# Side-chain replacements in a minibinder against a DUF4404 domain-containing protein

The starting design was a helical minibinder of 88 residues with no reliably predicted position on its target, a DUF4404 domain-containing protein from Oceanospirillaceae. All structures and binding effects described here were computed rather than measured, and may be mistaken.

Target sequence: MTDLLAELEQTLAQLEIIRDSVAVPDAQLIRQISDLYDQQQRLLESEISAQTSQYQQAAQAMKEAAAKARSEAEAISDVAGLINTVASALEAVEGLLG

Starting binder: NNLKKLVLIRLKKALTGFKEMSNEVSDEAISKAPIIISSLHEASKPLPEELKEEVIEEAIEELKKRLKNSKDEEFYEKVRKVLEEVLR

The predicted pose of the binder on its target:
């Protein structure tokens, strides 16, 4: 069973490594980090069942974002793809949070 | 413990702006620290006094992490004093 909060924490950690690896980080990346912290706060404030398919879909999207961010933190090569993958995870979690 | 986590999440979100400015901390950035800390104070009002020191310590550690390789202990001591004042 995939843990959404754990995957979100991993995504944040890797995105911050990427942000710190460049002198002038992409503005969309900075906004996505802020949005992810906001979602983390809202998830901790909410009572959402991990047994629903909507939760598991959001958790899977965030797992994919964490994996892409981890790969990019090793060697930055596709920032646009990273931004798109994180955007999909943010959208899925936003739909879950309503 | 969730209350402590929520306060730290608000700190981490607020500190995102410091990273956008640069890896160096300016006098102007330091002068804006009370505004960020005031937001943390509002979020932490129900925080028990015995957790105050833990929040301050974790905030300082998070700030040290974000200011990559900074060894300026006088800056961190200044921020600690402001946090202590705001959280009283």
């Amino acid at each position: 069973m995939t843990d959404l909060l754990a995957e979100l924490e991993q995504t944040l950690a890797q995105l911050e490594i990427i942000r710190d690896s460049v002198a002038v980080p992409d503005a969309q990346l900075i906004r996505q980090i802020s949005d992810l912290y906001d979602q983390q706060q809202r998830l901790l404030e909410s009572e959402i069942s991990a047994q629903t398919s909507q939760y598991q879909q959001a958790a899977q999207a965030m797992k994919e974002a964490a994996a892409k961010a981890r790969s990019e933190a090793e060697a930055i090569s596709d920032v646009a793809g990273l931004i798109n993958t994180v955007a999909s995870a943010l959208e899925a979690v936003e739909g879950l949070l309503g | 413990n969730n209350l402590k986590k929520l306060v730290l999440i608000r700190l981490k979100k607020a500190l995102t702006g410091f990273k956008e400015m640069s890896n160096e901390v300016s006098d102007e950035a330091i002068s804006k620290a009370p505004i960020i800390i005031s937001s943390l104070h509002e979020a932490s009002k129900p925080l028990p006094e015995e957790l105050k020191e833990e929040v301050i310590e974790e905030a300082i550690e998070e700030l040290k992490k974000r200011l990559k390789n900074s060894k300026d202990e006088e800056f961190y001591e200044k921020v600690r004093k402001v946090l202590e004042e705001v959280l009283r």

Each variant was made from, and compared with, the best design up to that point, called the baseline. All replacements were in the binder.

## Helix 1 and its N-terminal end

Variant 1, R10H+K13R+K68N, reduced predicted binding and was dropped. It removed positive charge from helices 1 and 3 while keeping a basic residue at position 13. Neither design had a dependable pose, so contacts could not explain the difference.

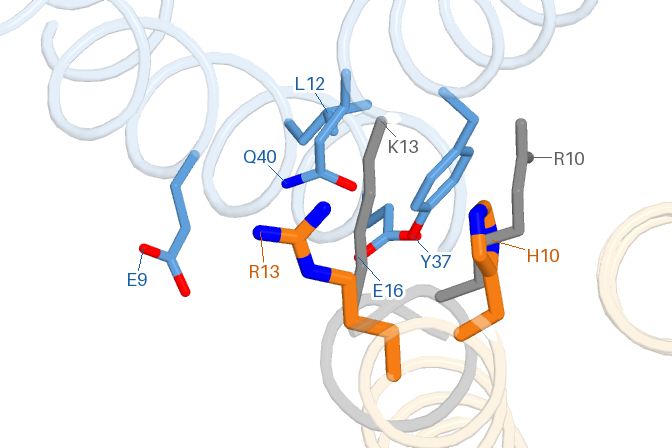
K13R and R10H near target Glu9, Leu12, Glu16, Tyr37 and Gln40, with the old binder laid onto the new pose (old side chains gray, new ones orange, target residues blue). These views use one predicted model apiece and draw its polar contacts as dashes; the text goes by what most predictions agree on, which may be fewer bonds.

With L6F+R10A, computed binding went down. These replacements put an aromatic ring on helix 1 and removed an arginine one turn along. The placement remained uncertain, and the starting design stayed the baseline.

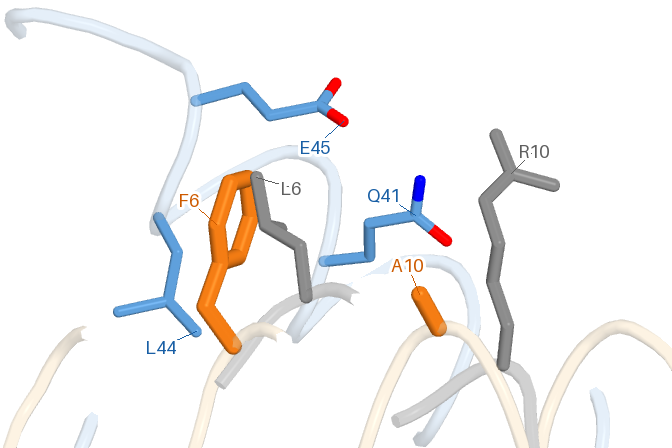
L6F and R10A with target Gln41, Leu44 and Glu45.

N2L+S26K improved predicted binding and became the baseline. The binder now had a defined pose, with its new Leu2 resting against target Leu44, while Lys26 in helix 2 made no lasting contact. Pairing two leucines buries nonpolar surface, a plausible source of the gain, although N2L was not tested alone.

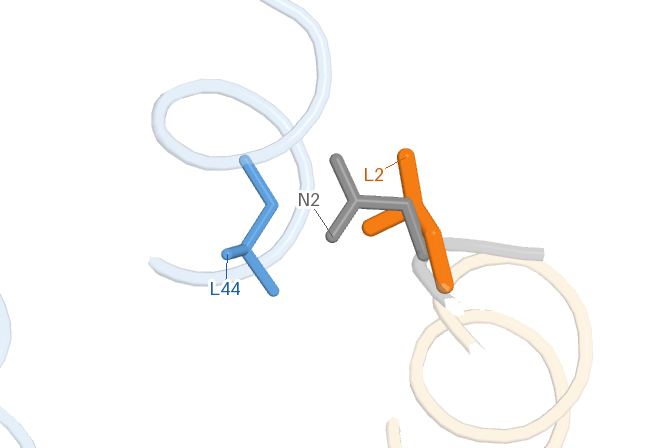
N2L with target Leu44.

## Helices 2 and 3

For I36K+R66I, predicted affinity was higher, and both replacements were kept. Binder Arg66 in helix 3 had formed a salt bridge with target Glu16 but lay close to the like charge of target Arg19. Ile66 instead lay against Arg19, so relief of repulsion may have outweighed the lost bridge. Position 36 in helix 2 had no stable contact in either form. Along binder helix 1, Lys5 gained a salt bridge to target Glu9, Thr16 a hydrogen bond to target Arg19, and Glu20 a contact with target Ile30.

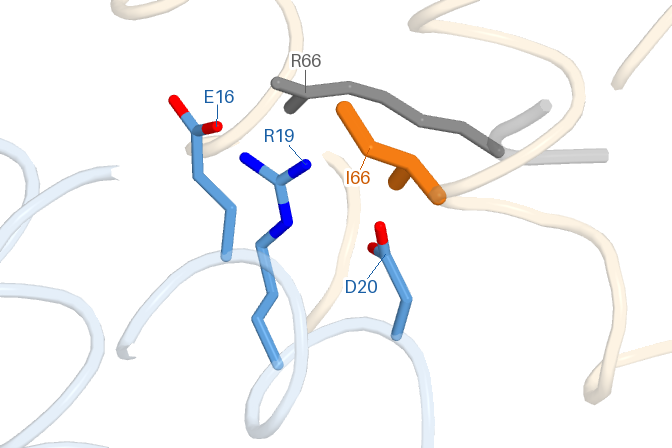
R66I with target Glu16, Arg19 and Asp20.

## Positions around the binding face

D72N+V82I left predicted binding essentially unchanged and was not retained. Neither the loop residue at 72 nor the helix 4 residue at 82 engaged the target consistently, before or after.

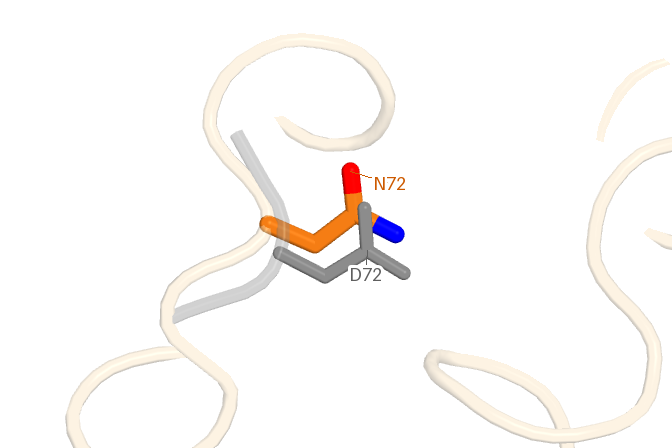
D72N, with no target residue near enough to draw.

F18A+M21I+R80K was predicted to weaken binding greatly. The pose became uncertain, although none of the original residues, in helices 1 and 4, had been in steady contact with the target. Removing the large Phe18 ring may have disturbed the binder's own packing, but that replacement was not isolated. The baseline stood.

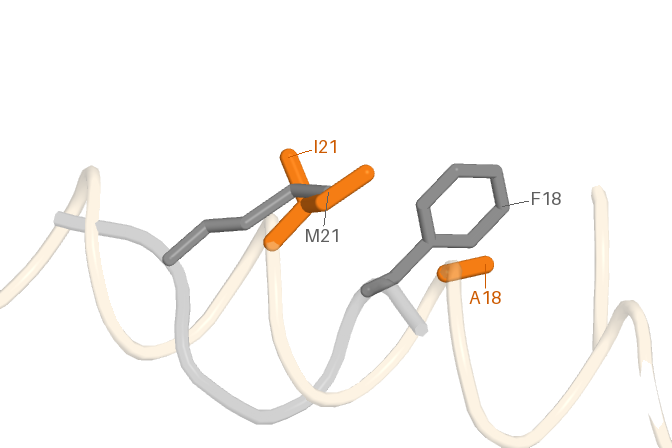
F18A and M21I, with no target residue near enough to draw.

With L2N+S22A, computed binding fell sharply, and the variant was discarded. Binder Leu2 had covered target Leu44, whereas Ser22 in helix 1 had no regular partner on the target. With polar asparagine back at position 2, the binder again lacked a defined pose, consistent with Leu2 anchoring this end of the helix.

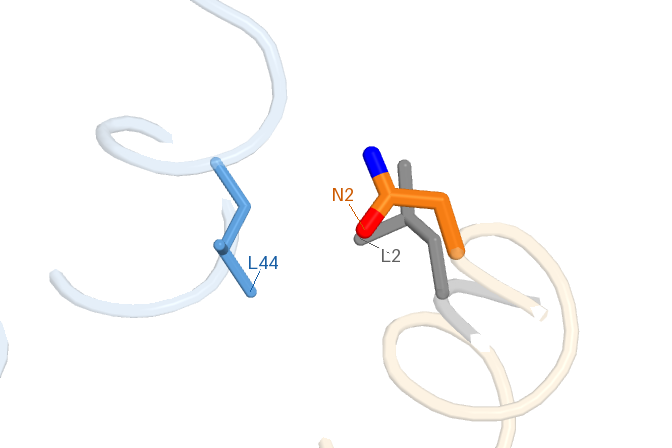
L2N with target Leu44.

Predicted binding was improved by I35E+D72N, which became the baseline. Neither position, in helix 2 and a loop, held a contact with the target, and binder Asn69 lost its contact with target Ala23, so the interface did not explain the gain. The earlier neutral result with D72N pointed tentatively to I35E.

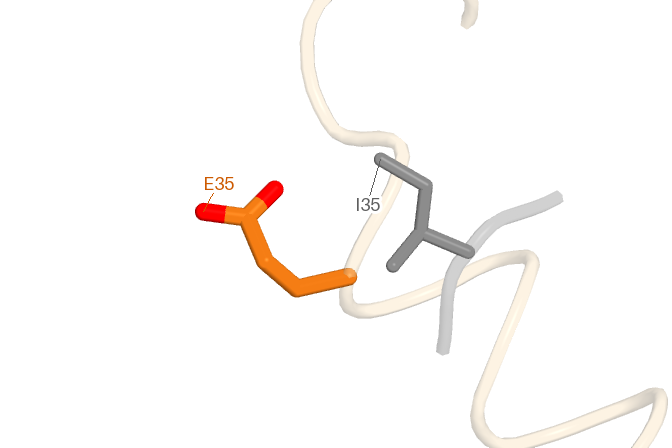
I35E, with the old binder laid onto the new pose and no target residue near enough to draw.

M21I+S22A+V25P raised predicted affinity and was carried forward. These positions, late in helix 1 and in the following loop, made no persistent target contacts, but binder Arg10 gained a hydrogen bond to target Gln41 and a salt bridge to target Glu45. Alanine favors helices and proline restricts loops, so the effect may have come through the binder's shape. The presence of M21I and S22A here also suggested that their companion replacements had caused the earlier large losses.

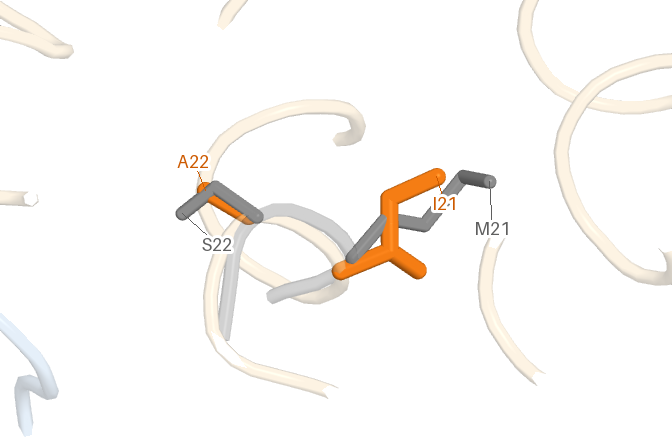
M21I and S22A, with no target residue near enough to draw.

Computed binding went up with L3Q+S31K, giving a new baseline. The new polar side chains in helices 1 and 2, like the old ones, had no lasting target partners. Binder Arg10 lost its hydrogen bond to target Gln41 and its salt bridge to target Glu45. The contacts thus did not account for the gain, and those polar links appeared dispensable.

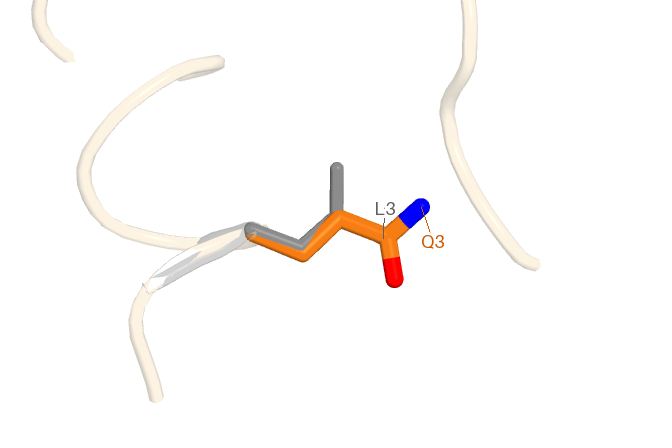
L3Q, with no target residue near enough to draw.

## The binding face of helix 1

L6G+I9V greatly reduced predicted binding and was set aside. Binder Leu6 had nestled against target Gln41, Leu44 and Glu45, and glycine kept none of these contacts. Ile9 had lain on target Tyr37 and Gln40, while the shorter valine met Tyr37 and Gln41. Binder Leu2 also left target Leu44, and binder Lys19 lost its hydrogen bond to the backbone of target Arg19. Lost nonpolar bulk and glycine's poor helix propensity may both have contributed.

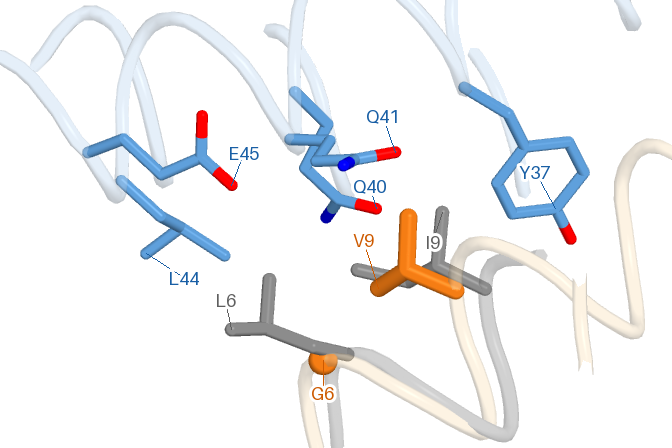
I9V and L6G with target Tyr37, Gln40, Gln41, Leu44 and Glu45.

For K13T+E20R+E62N, predicted affinity was much lower, and the baseline was kept. Binder Lys13 had stretched across target Ser34, Tyr37 and Asp38, forming a salt bridge with Asp38, whereas threonine only grazed Tyr37. Asn62 in helix 3 gave up Glu62's salt bridge to target Arg19, along with its unfavorable closeness to target Glu16. Binder Arg20 kept the contact with target Ile30, reached Ala27 and hydrogen-bonded to the Pro25 backbone. These additions seemingly could not offset the lost charge pairs.

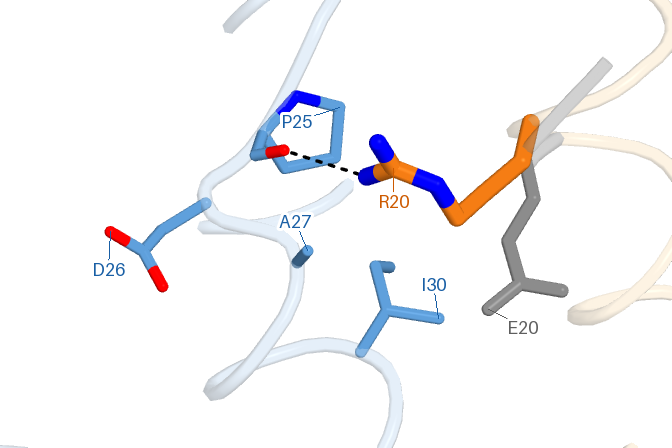
E20R with target Pro25, Asp26, Ala27 and Ile30.

K13L+E20Y was predicted to weaken binding markedly and was not adopted. Binder Leu13 still lay against target Ser34 and Tyr37 but could not pair with Asp38. Binder Tyr20 contacted target Ile30 and Ala27 and hydrogen-bonded to the Ala27 backbone, while binder Arg10, Lys19 and Asn69 lost contacts elsewhere. As in the preceding variant, the missing bridge to Asp38 was a likely cause, but both variants also replaced Glu20 with a larger residue.

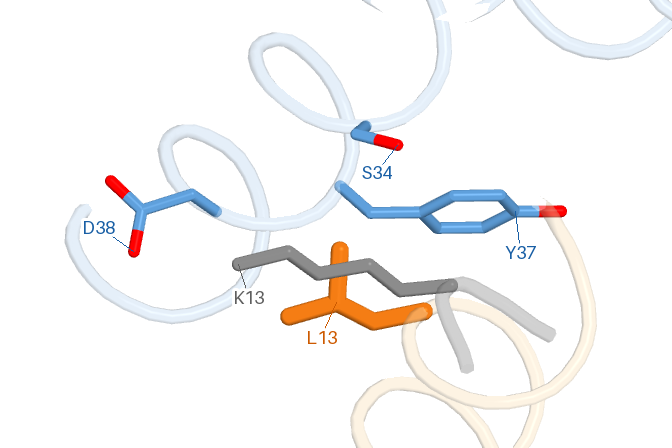
K13L with target Ser34, Tyr37 and Asp38.

## Helix 3, the target loop and neighboring helix 1 positions

With K5E+N69F, computed binding went down, and neither replacement was kept. Binder Glu5 still touched target Leu44, but the salt bridge from Lys5 to target Glu9 became a pairing of like charges. In helix 3, Phe69 lay along target Asp20, Ser21 and Val22 without the hydrogen bond that Asn69 had made to the Asp20 backbone. Either polar loss could have been responsible.

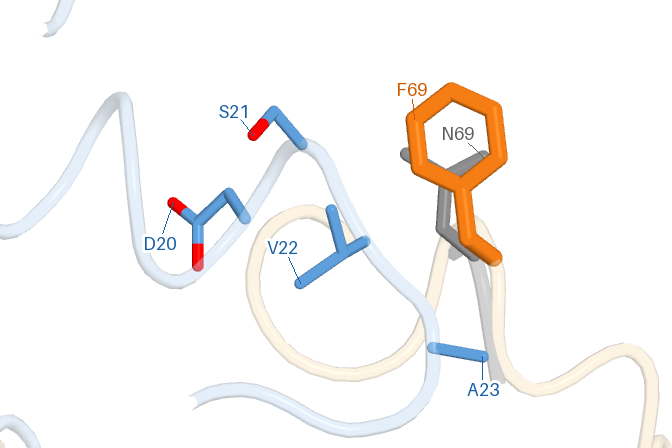
N69F with target Asp20, Ser21, Val22 and Ala23.

N23Y+I66G+N69Y lowered predicted affinity substantially, leaving the baseline in place. Binder loop residue 23 had touched target Val24, and as tyrosine it also reached Pro25 and Ile30. Gly66 no longer covered target Arg19, and Tyr69 lay on target Ser21, Val22 and Ala23 without the bond to the Asp20 backbone. Binder Thr16 and Lys19 lost their hydrogen bonds to the target, and Lys19 came near the like charge of target Arg19. Added aromatic surface apparently did not compensate for these losses.

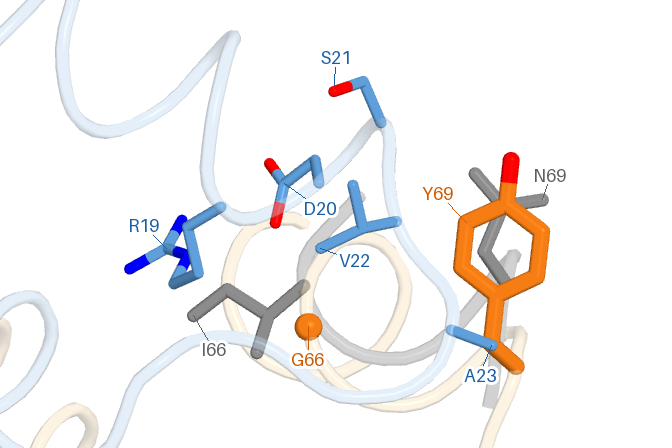
N69Y and I66G with target Arg19, Asp20, Ser21, Val22 and Ala23.

N23Y+I66G also greatly reduced predicted binding and was dropped, showing that N69Y was not required for such a fall. Binder Tyr23 met target Pro25 and Ile30 in place of Val24, while Gly66 only brushed target Asp20. Binder Thr16 lost its hydrogen bond to target Arg19 and its contact with Ile30, and binder Lys19 again approached Arg19's positive charge. The packing around that arginine seemed to matter, though the two replacements were not separated.

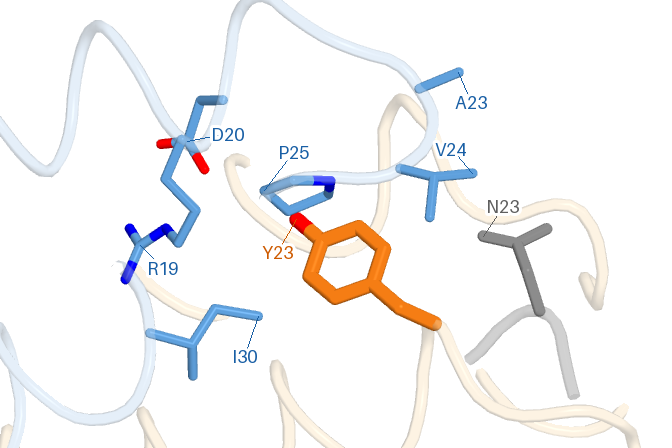
N23Y with target Arg19, Asp20, Ala23, Val24, Pro25 and Ile30.

With I9F+I66V, computed binding fell steeply, and the variant was not kept. Binder Phe9 contacted target Gln40, Gln41 and Leu44 but left Tyr37, and binder Lys5 lost both target Glu9 and Leu44. Val66 made only glancing contact with target Arg19 and Asp20, while binder Lys65 came near Arg19's like charge. The ring may have been too large for position 9, or valine too short for position 66.

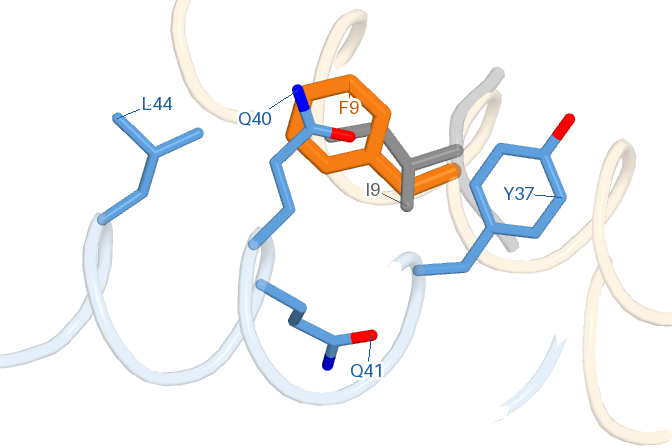
I9F with target Tyr37, Gln40, Gln41 and Leu44.

## The complete interface

The best design overall was the baseline reached with L3Q+S31K. Relative to the start, it carried N2L+L3Q+M21I+S22A+V25P+S26K+S31K+I35E+I36K+R66I+D72N. Its predicted binding was greatly improved, and its interface was modelled with confidence.

Final binder: NLQKKLVLIRLKKALTGFKEIANEPKDEAIKKAPEKISSLHEASKPLPEELKEEVIEEAIEELKKILKNSKNEEFYEKVRKVLEEVLR

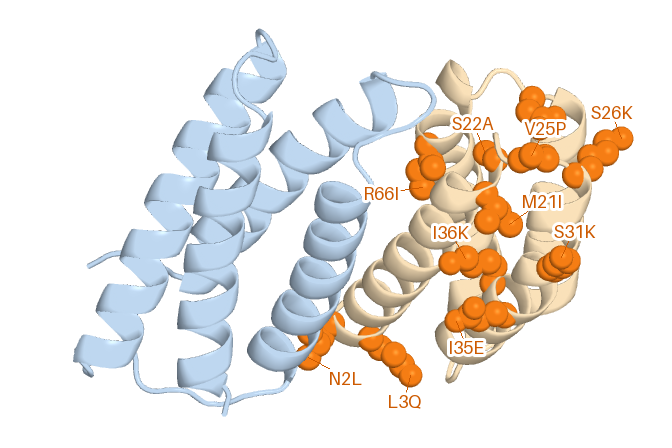
The final complex, with the target pale blue, the binder pale orange and side chains that differ from the start as orange spheres.

Although every variant combined replacements, the predictions consistently favored medium-sized aliphatic side chains on binder helix 1: Leu2 and Leu6 around target Leu44, and Ile9 against target Tyr37 and Gln40. Beside these they favored lysines at binder positions 5 and 13, paired with target Glu9 and Asp38. Binder Arg10 and Lys12 added contacts with target Gln41 and Tyr37, respectively.

Around target Arg19, the predictions favored an uncharged side chain of sufficient length at binder position 66, supported by a salt bridge from Glu62 and a hydrogen bond from Thr16. Binder Lys19 and Asn69 supplied hydrogen bonds to the nearby target backbone, while binder Glu20 and Asn23 rested on target Ile30 and Val24.

The changes to avoid, according to the predictions, were glycine or other shortening at the aliphatic positions, like charges facing target Glu9 or Arg19, and loss of the bridge to Asp38. Aromatic replacements at binder positions 6, 9, 20, 23 and 69 appeared only in variants with lower predicted affinity, even where they reached more of the target.